# Fitting a minibinder to the helical face of a MarR family regulator

The binder covered a mostly helical surface near the C-terminus of its target, a MarR family winged helix-turn-helix transcriptional regulator from Alphaproteobacteria. That surface ran from a group of acidic side chains and a histidine, across alanines and a methionine, to an arginine. The 88-residue minibinder met it mainly with helices 1 and 3. All structures and binding effects described here were predicted by computer, and none was measured.

Target sequence: MSKTEKPATPALSVGDLAWRHRSMARLMNLAVQRQQERVIALMVSAGYTKMRLAHVNLTRNLDLEGNTITELALRAAMTKQAMGELVDQCEKIRIVERTADPKDRRVWIVKFTDRGLDWLNELKKAVDRVEAEMVGVVGAEDFHTIAAALMTYNRTELPPIE

Starting binder sequence: MPVVKLDLSNNSAFYDGMEKLLDIIKKGGKEEKSVIVEFINDKGKKAEVEIDFSLTADEFDENAMKKAPQFSKIIEVLKNIIKKFLGK

Here is the predicted structure of the unmutated complex.
């Protein structure tokens, strides 16, 4: 015991920590993680072997007509530097490309490539399949009851937290 | 009179139908007196129920369960939505 002694951590019981693993937010997060992992696996088996979740997140902010890196960074709540690095990765896997804006050659426009559009179509199939898997596990009535309840929660105005 | 489709065999159509339904209910009958909800289940069975904005959530539930007992779970969710947004 050669280190400076710190205040003792309060004793914790298993019951005190059980809530961390048995909340609605935890259940929803586990379900989201499961679906995302299965979508990625389907995309890899369709030939997009270097795809990562960060690439999906970039492309959900990308319009078919293209966007500047500044616009993408704003939509994604990222710095321009971090978005530029993510665009570089997506270019390397050939789902996007950068072109000069014809009106202002100092501005780069990020657009989907033809492979990127094929990727989007495959992504939709993967998402549809993963939703169908969940329907198969829980049943169509339960699936849509859950969906309706979550949509209601998300559209309900709640009082501010002060 | 608006008609909303809640298609349990087509998730995208279901999301669109629920979006429209929530929009209509949140307006509380200010623009519409009722909305017709068409249900379709994953076996192709269909039913229609009416959300009459002059009725209570319990009256909706009773009427809807008579017409569409096979959709009892989603009807229960709609009952709660009516209670929440219409105060009935």
């Amino acid at each position: 015991m050669s280190k400076t002694e710190k205040p003792a951590t309060p004793a914790l019981s298993v019951g005190d920590l059980a809530w961390r693993h048995r909340s609605m937010a935890r259940l929803m997060n586990l379900a989201v993680q499961r679906q995302q992992e299965r979508v990625i696996a389907l995309m890899v088996s369709a030939g997009y072997t270097k795809m990562r979740l960060a690439h999906v997140n970039l492309t959900r902010n990308l319009d078919l007509e293209g966007n500047t890196i500044t616009e993408l960074a704003l939509r994604a709540a990222m710095t321009k530097q971090a978005m530029g690095e993510l665009v570089d990765q997506c270019e390397k896997i050939r789902i996007v490309e950068r072109t000069a804006d014809p009106k202002d050659r100092r501005v780069w426009i990020v657009k989907f490539t033809d492979r990127g559009l094929d990727w989007l179509n495959e992504l939709k199939k993967a998402v549809d399949r993963v939703e169908a898997e969940m329907v198969g596990v829980v049943g169509a009535e339960d699936f849509h009851t859950i969906a309706a309840a979550l949509m209601t929660y998300n559209r309900t105005e709640l009082p501010p937290i002060e | 009179m608006p008609v909303v489709k809640l298609d349990l065999s087509n998730n995208s159509a279901f999301y669109d139908g629920m979006e429209k339904l929530l929009d209509i209910i949140k307006k509380g009958g200010k623009e519409e007196k009722s909305v017709i909800v068409e249900f379709i289940n994953d076996k192709g069975k269909k039913a229609e129920v009416e959300i009459d904005f002059s009725l209570t959530a319990d009256e909706f539930d009773e009427n809807a369960m008579k017409k569409a007992p096979q959709f009892s779970k989603i009807i229960e969710v709609l009952k709660n939505i009516i209670k929440k947004f219409l105060g009935k």

## Helix 1 and the loop before it

The K26Q form of the binder was predicted to grip the target more tightly than the starting design. In helix 1, Lys26 had hydrogen-bonded to the backbone of the target's Arg155, but it also held one positive charge near another. Gln26 still hydrogen-bonded to Arg155 and carried no charge, so relief of repulsion was the likely benefit. The binder's Lys84 also came to rest against the target's Thr156. The edit was carried forward.

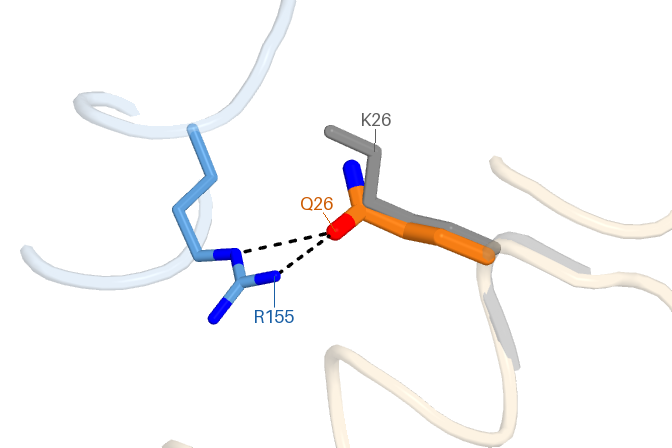
K26Q beside the target's Arg155, with the old side chain in gray, the new one in orange and target residues in blue. These views use one predicted model apiece and draw its polar contacts as dashes; the text follows the consensus of the predictions, so the two can differ.

Against the best design so far, L8Q with Y15M was predicted to make a poorer binder. The loop residue Leu8 had packed on the target's Glu141 and His144, while Gln8 kept only His144. In helix 1, Met15 reached the target's Met151 but gave up Tyr15's packing and hydrogen bond with Glu131. The binder's Phe14 gained contact with Ala148. Either edit could have caused the decline, and both were dropped.

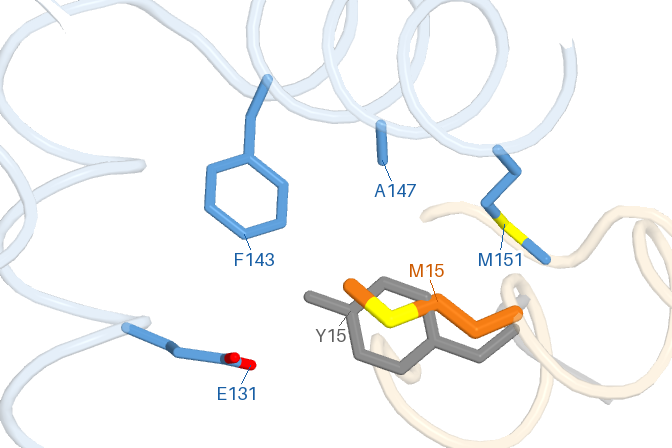
Y15M with the target's Glu131, Phe143, Ala147 and Met151.

N11P yielded a binder expected to hold the target far less firmly. Asn11, in helix 1, had hydrogen-bonded to the target's Glu131 and His144 while packing on Phe143. Proline touched Glu131 and Phe143, and the binder's Phe14 picked up Ala147, but both hydrogen bonds vanished. Their loss probably mattered most, though proline can also distort a helix. Asn11 stayed.

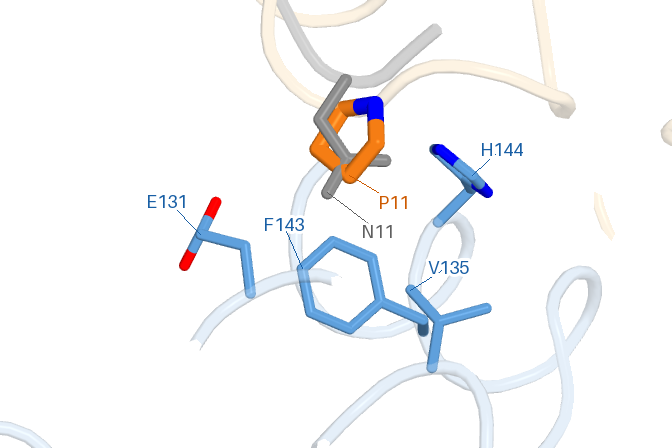
N11P with the target's Glu131, Val135, Phe143 and His144.

The computed effect of D23A with Q70R was strongly negative. Asp23 in helix 1 had formed a salt bridge with the target's Arg155, which alanine hardly reached. Loop position 70 only grazed the target's Glu141 with either side chain. The missing bridge was the more obvious suspect, but this mutant could not separate the edits, and neither was kept.

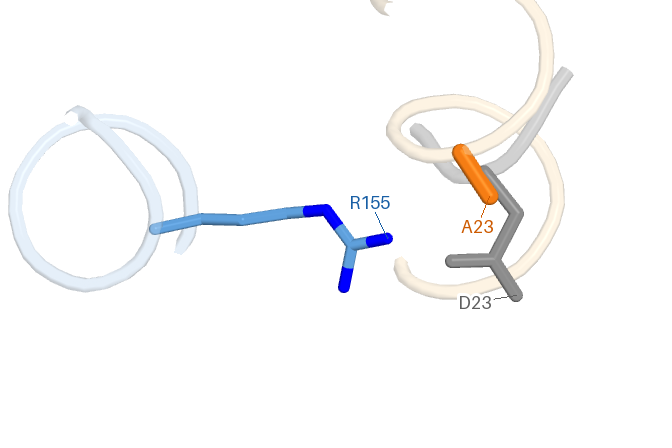
D23A beside the target's Arg155.

The L8M mutant was predicted to grip more tightly than the best design so far. Leu8 had lain against the target's Glu141 and His144, and Met8 packed only on His144 in this model, so the contacts did not explain the gain. A flexible, unbranched side chain may simply have fitted more comfortably. Met8 was carried forward.

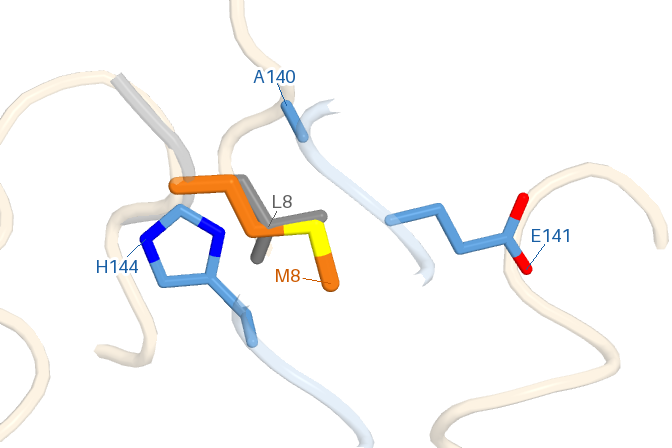
L8M with the target's Ala140, Glu141 and His144.

## Helix 3 and the edges of the site

K73E was predicted to leave a poorer binder. Lys73 in helix 3 had packed on the target's Glu141 and formed a salt bridge with Asp142. Glutamate put a negative charge beside both acids, presumably turning attraction into repulsion. The lysine was retained.

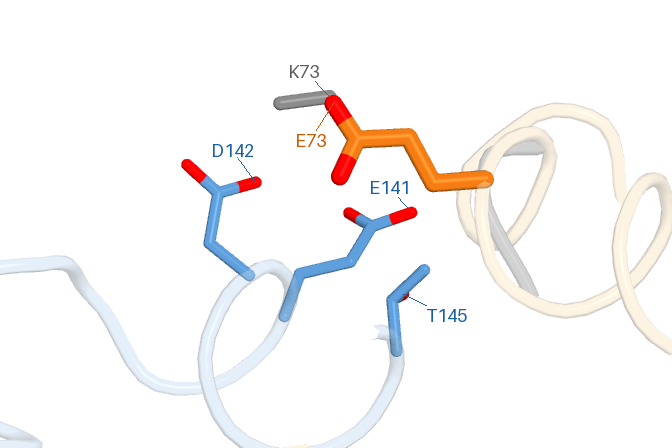
K73E with the target's Glu141, Asp142 and Thr145.

D42Q with F85M gave a binder modelled to grip less firmly. Loop position 42 rested on the target's Ala140 both before and after. In helix 3, Phe85 had packed on the target's Thr152, whereas Met85 only brushed Thr152 and Thr156. Losing the broad aromatic ring may have loosened this edge, although D42Q could also have contributed. Both edits were discarded.

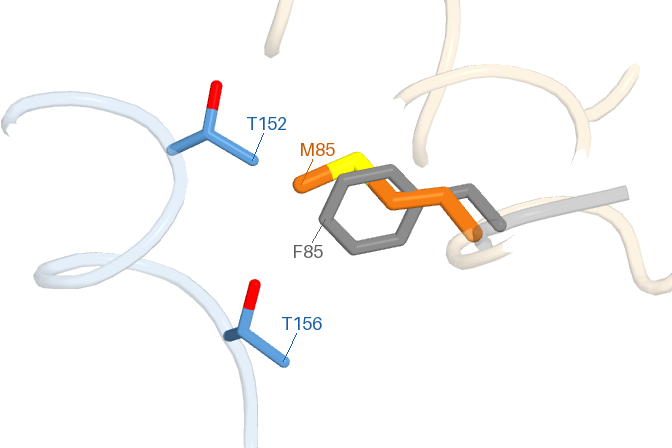
F85M with the target's Thr152 and Thr156.

## Along the target-facing side of helix 1

The predicted effect of N11V was sharply negative. Valine preserved the packing on the target's Phe143, but it had no polar group to bond with Glu131 or His144. A backbone hydrogen bond between the binder's Glu19 and the target's Arg155 also disappeared. Two different nonpolar replacements had now fared badly, which pointed to asparagine's hydrogen bonds as the reason, and Asn11 remained.

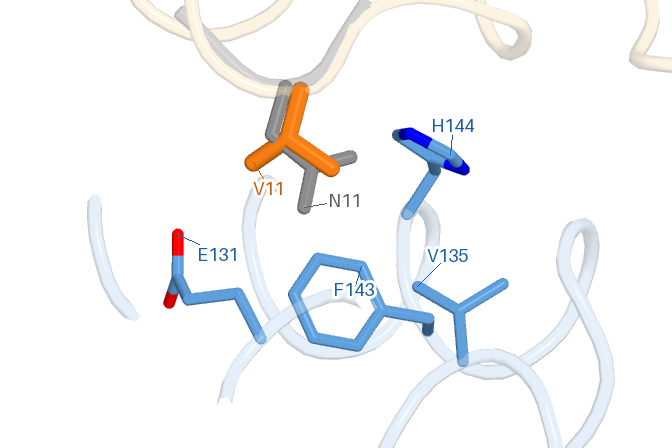
N11V with the target's Glu131, Val135, Phe143 and His144.

The L22I form was expected to hold the target about as tightly as the best design so far. Both isomers packed on the target's Met151 and Arg155, suggesting that either hydrophobic shape would serve. The binder's Phe85 lost its contact with Thr152 at no evident cost. The design kept Leu22.

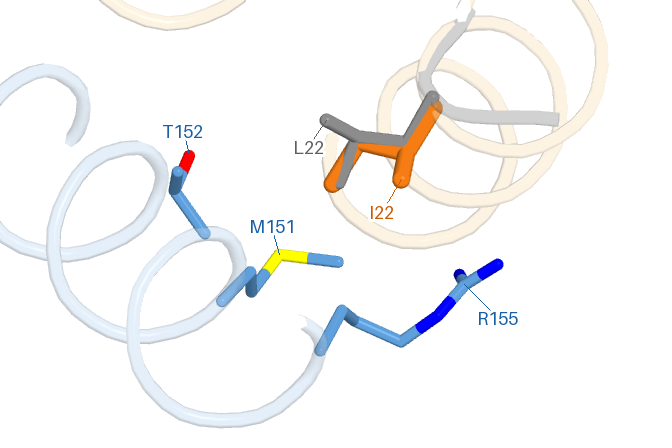
L22I with the target's Met151, Thr152 and Arg155.

Against the best design so far, M8A was predicted to make a weaker binder. Alanine still touched the target's His144, so no contact partner was lost. A lone methyl group covers much less surface than methionine, however, which plausibly accounted for the drop. Met8 stayed.

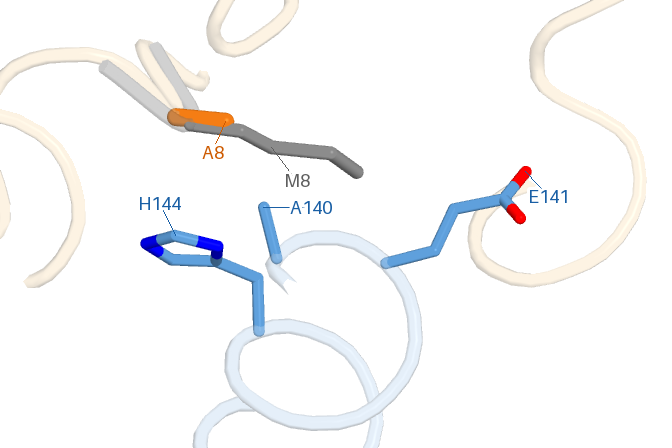
M8A with the target's Ala140, Glu141 and His144.

E19L yielded a binder computed to grip less firmly. Glu19 had packed on the target's Met151 and engaged Arg155 through a salt bridge and a backbone hydrogen bond. Leucine kept only the packing, which apparently could not make up for the polar interactions. The edit was dropped.

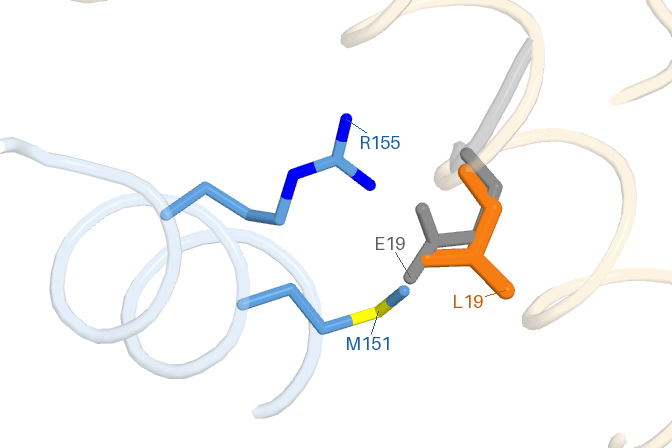
E19L with the target's Met151 and Arg155.

## Where the two helices meet the target's Ala148 to Thr156

The modelled effect of I74L was about neutral. Either side chain at this helix 3 position lay at the fringe of the target's His144, Thr145 and Ala148. The backbone hydrogen bond between the binder's Glu19 and Arg155 slipped away, as did Phe85's packing on Thr152, with little apparent consequence. This mutant was not adopted.

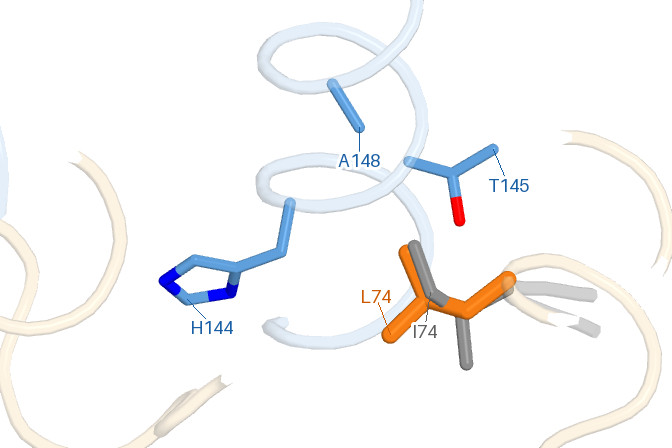
I74L with the target's His144, Thr145 and Ala148.

The form carrying both I74L and K84I was predicted to grip more tightly. Leu74 again made only glancing contact. Further along helix 3, Lys84 had scarcely reached the target's Thr156, while Ile84 packed against it, a sensible match for threonine's methyl group. The binder's Phe85 shifted from Thr152 to Arg155, and its Lys73 gained Thr145. Since I74L alone had been neutral, K84I probably supplied the benefit, perhaps with help from Leu74. Both edits were carried forward.

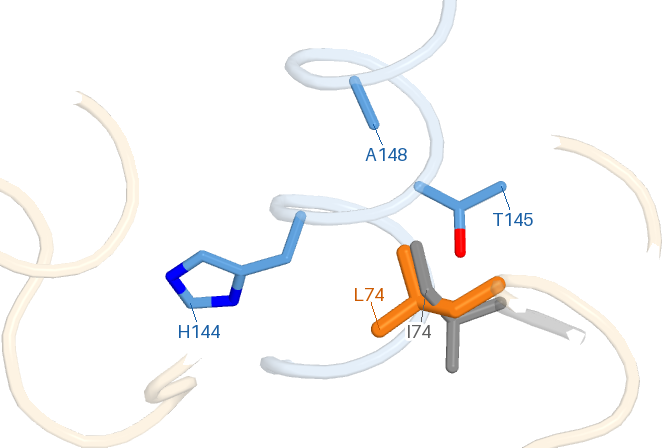
I74L with the target's His144, Thr145 and Ala148.

Against the new best design so far, M18F with I81T was predicted to leave binding essentially unchanged. Phe18 in helix 1 covered the target's Ala148 and Met151, as methionine had. Thr81 in helix 3 kept isoleucine's packing on the target's Thr152 and added a hydrogen bond to it. The binder's Val77 gained Ala149, while its Glu19 lost Met151. Small gains and losses may have cancelled, and neither edit was kept.

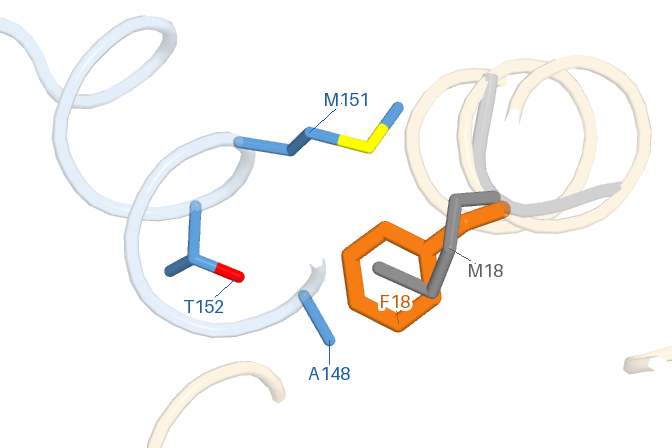
M18F with the target's Ala148, Met151 and Thr152.

E19D produced a binder expected to grip about as firmly. The shorter aspartate lost the packing on the target's Met151, but it kept the salt bridge with Arg155 and made a backbone hydrogen bond there. Together with E19L, this suggested that charge mattered more than packing at this position. Glu19 stayed.

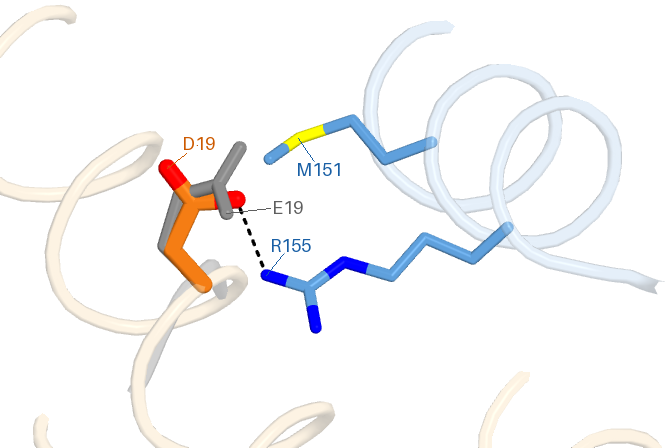
E19D with the target's Met151 and Arg155.

The computed effect of L55K with I81T was roughly neutral. Loop position 55 had no lasting contact with the target as either residue. Thr81 again packed on and hydrogen-bonded to the target's Thr152, and the binder's Val77 again reached Ala149. The extra bond may only have repaid the cost of burying a hydroxyl group. Neither edit was adopted.

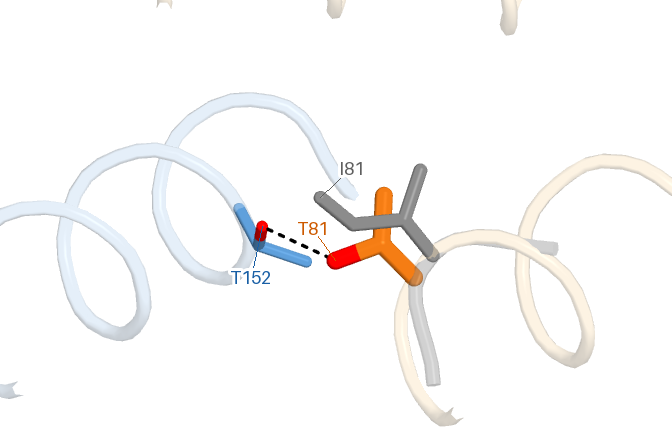
I81T beside the target's Thr152.

## The interface as a whole

The best design overall carried L8M, K26Q, I74L and K84I. It was predicted to bind far better than the start, with a confidently modelled interface in which Met8 packed on the target's Ala140, Glu141 and His144.

Final binder sequence: MPVVKLDMSNNSAFYDGMEKLLDIIQKGGKEEKSVIVEFINDKGKKAEVEIDFSLTADEFDENAMKKAPQFSKLIEVLKNIIKIFLGK

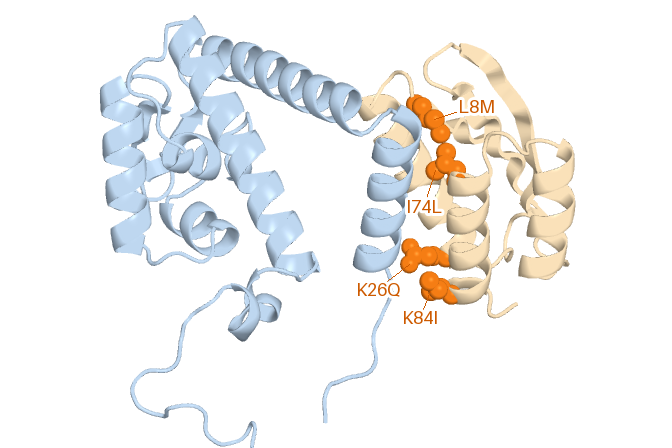
The final complex, with the target in pale blue, the binder in pale orange and side chains that differ from the start as orange spheres.

The predictions favored a binder with polar anchors on either side of a hydrophobic middle. On one side, the target's Glu131 and His144 called for hydrogen bonds from Asn11, with Tyr15 also bonding to Glu131 and methionine at position 8 covering His144. The target's Glu141 and Asp142 suited a positive side chain at binder position 73. On the other side, its Arg155 favored an acid of either length at position 19, probably another at 23, and neutral glutamine over lysine at 26.

In between, the binder's Phe14, Met18, Leu22, Val77 and Ile81 covered the target's Ala148, Met151 and Thr152, and the modest swaps tried at 18, 22 and 81 appeared tolerated. The target's Thr156 seemed to prefer a hydrophobic neighbor at position 84, with Phe85 alongside. Above all, the models argued against nonpolar replacements for Asn11. They also disfavored removing the acids facing Arg155, shrinking position 8 to alanine, and placing like charges beside either charged patch.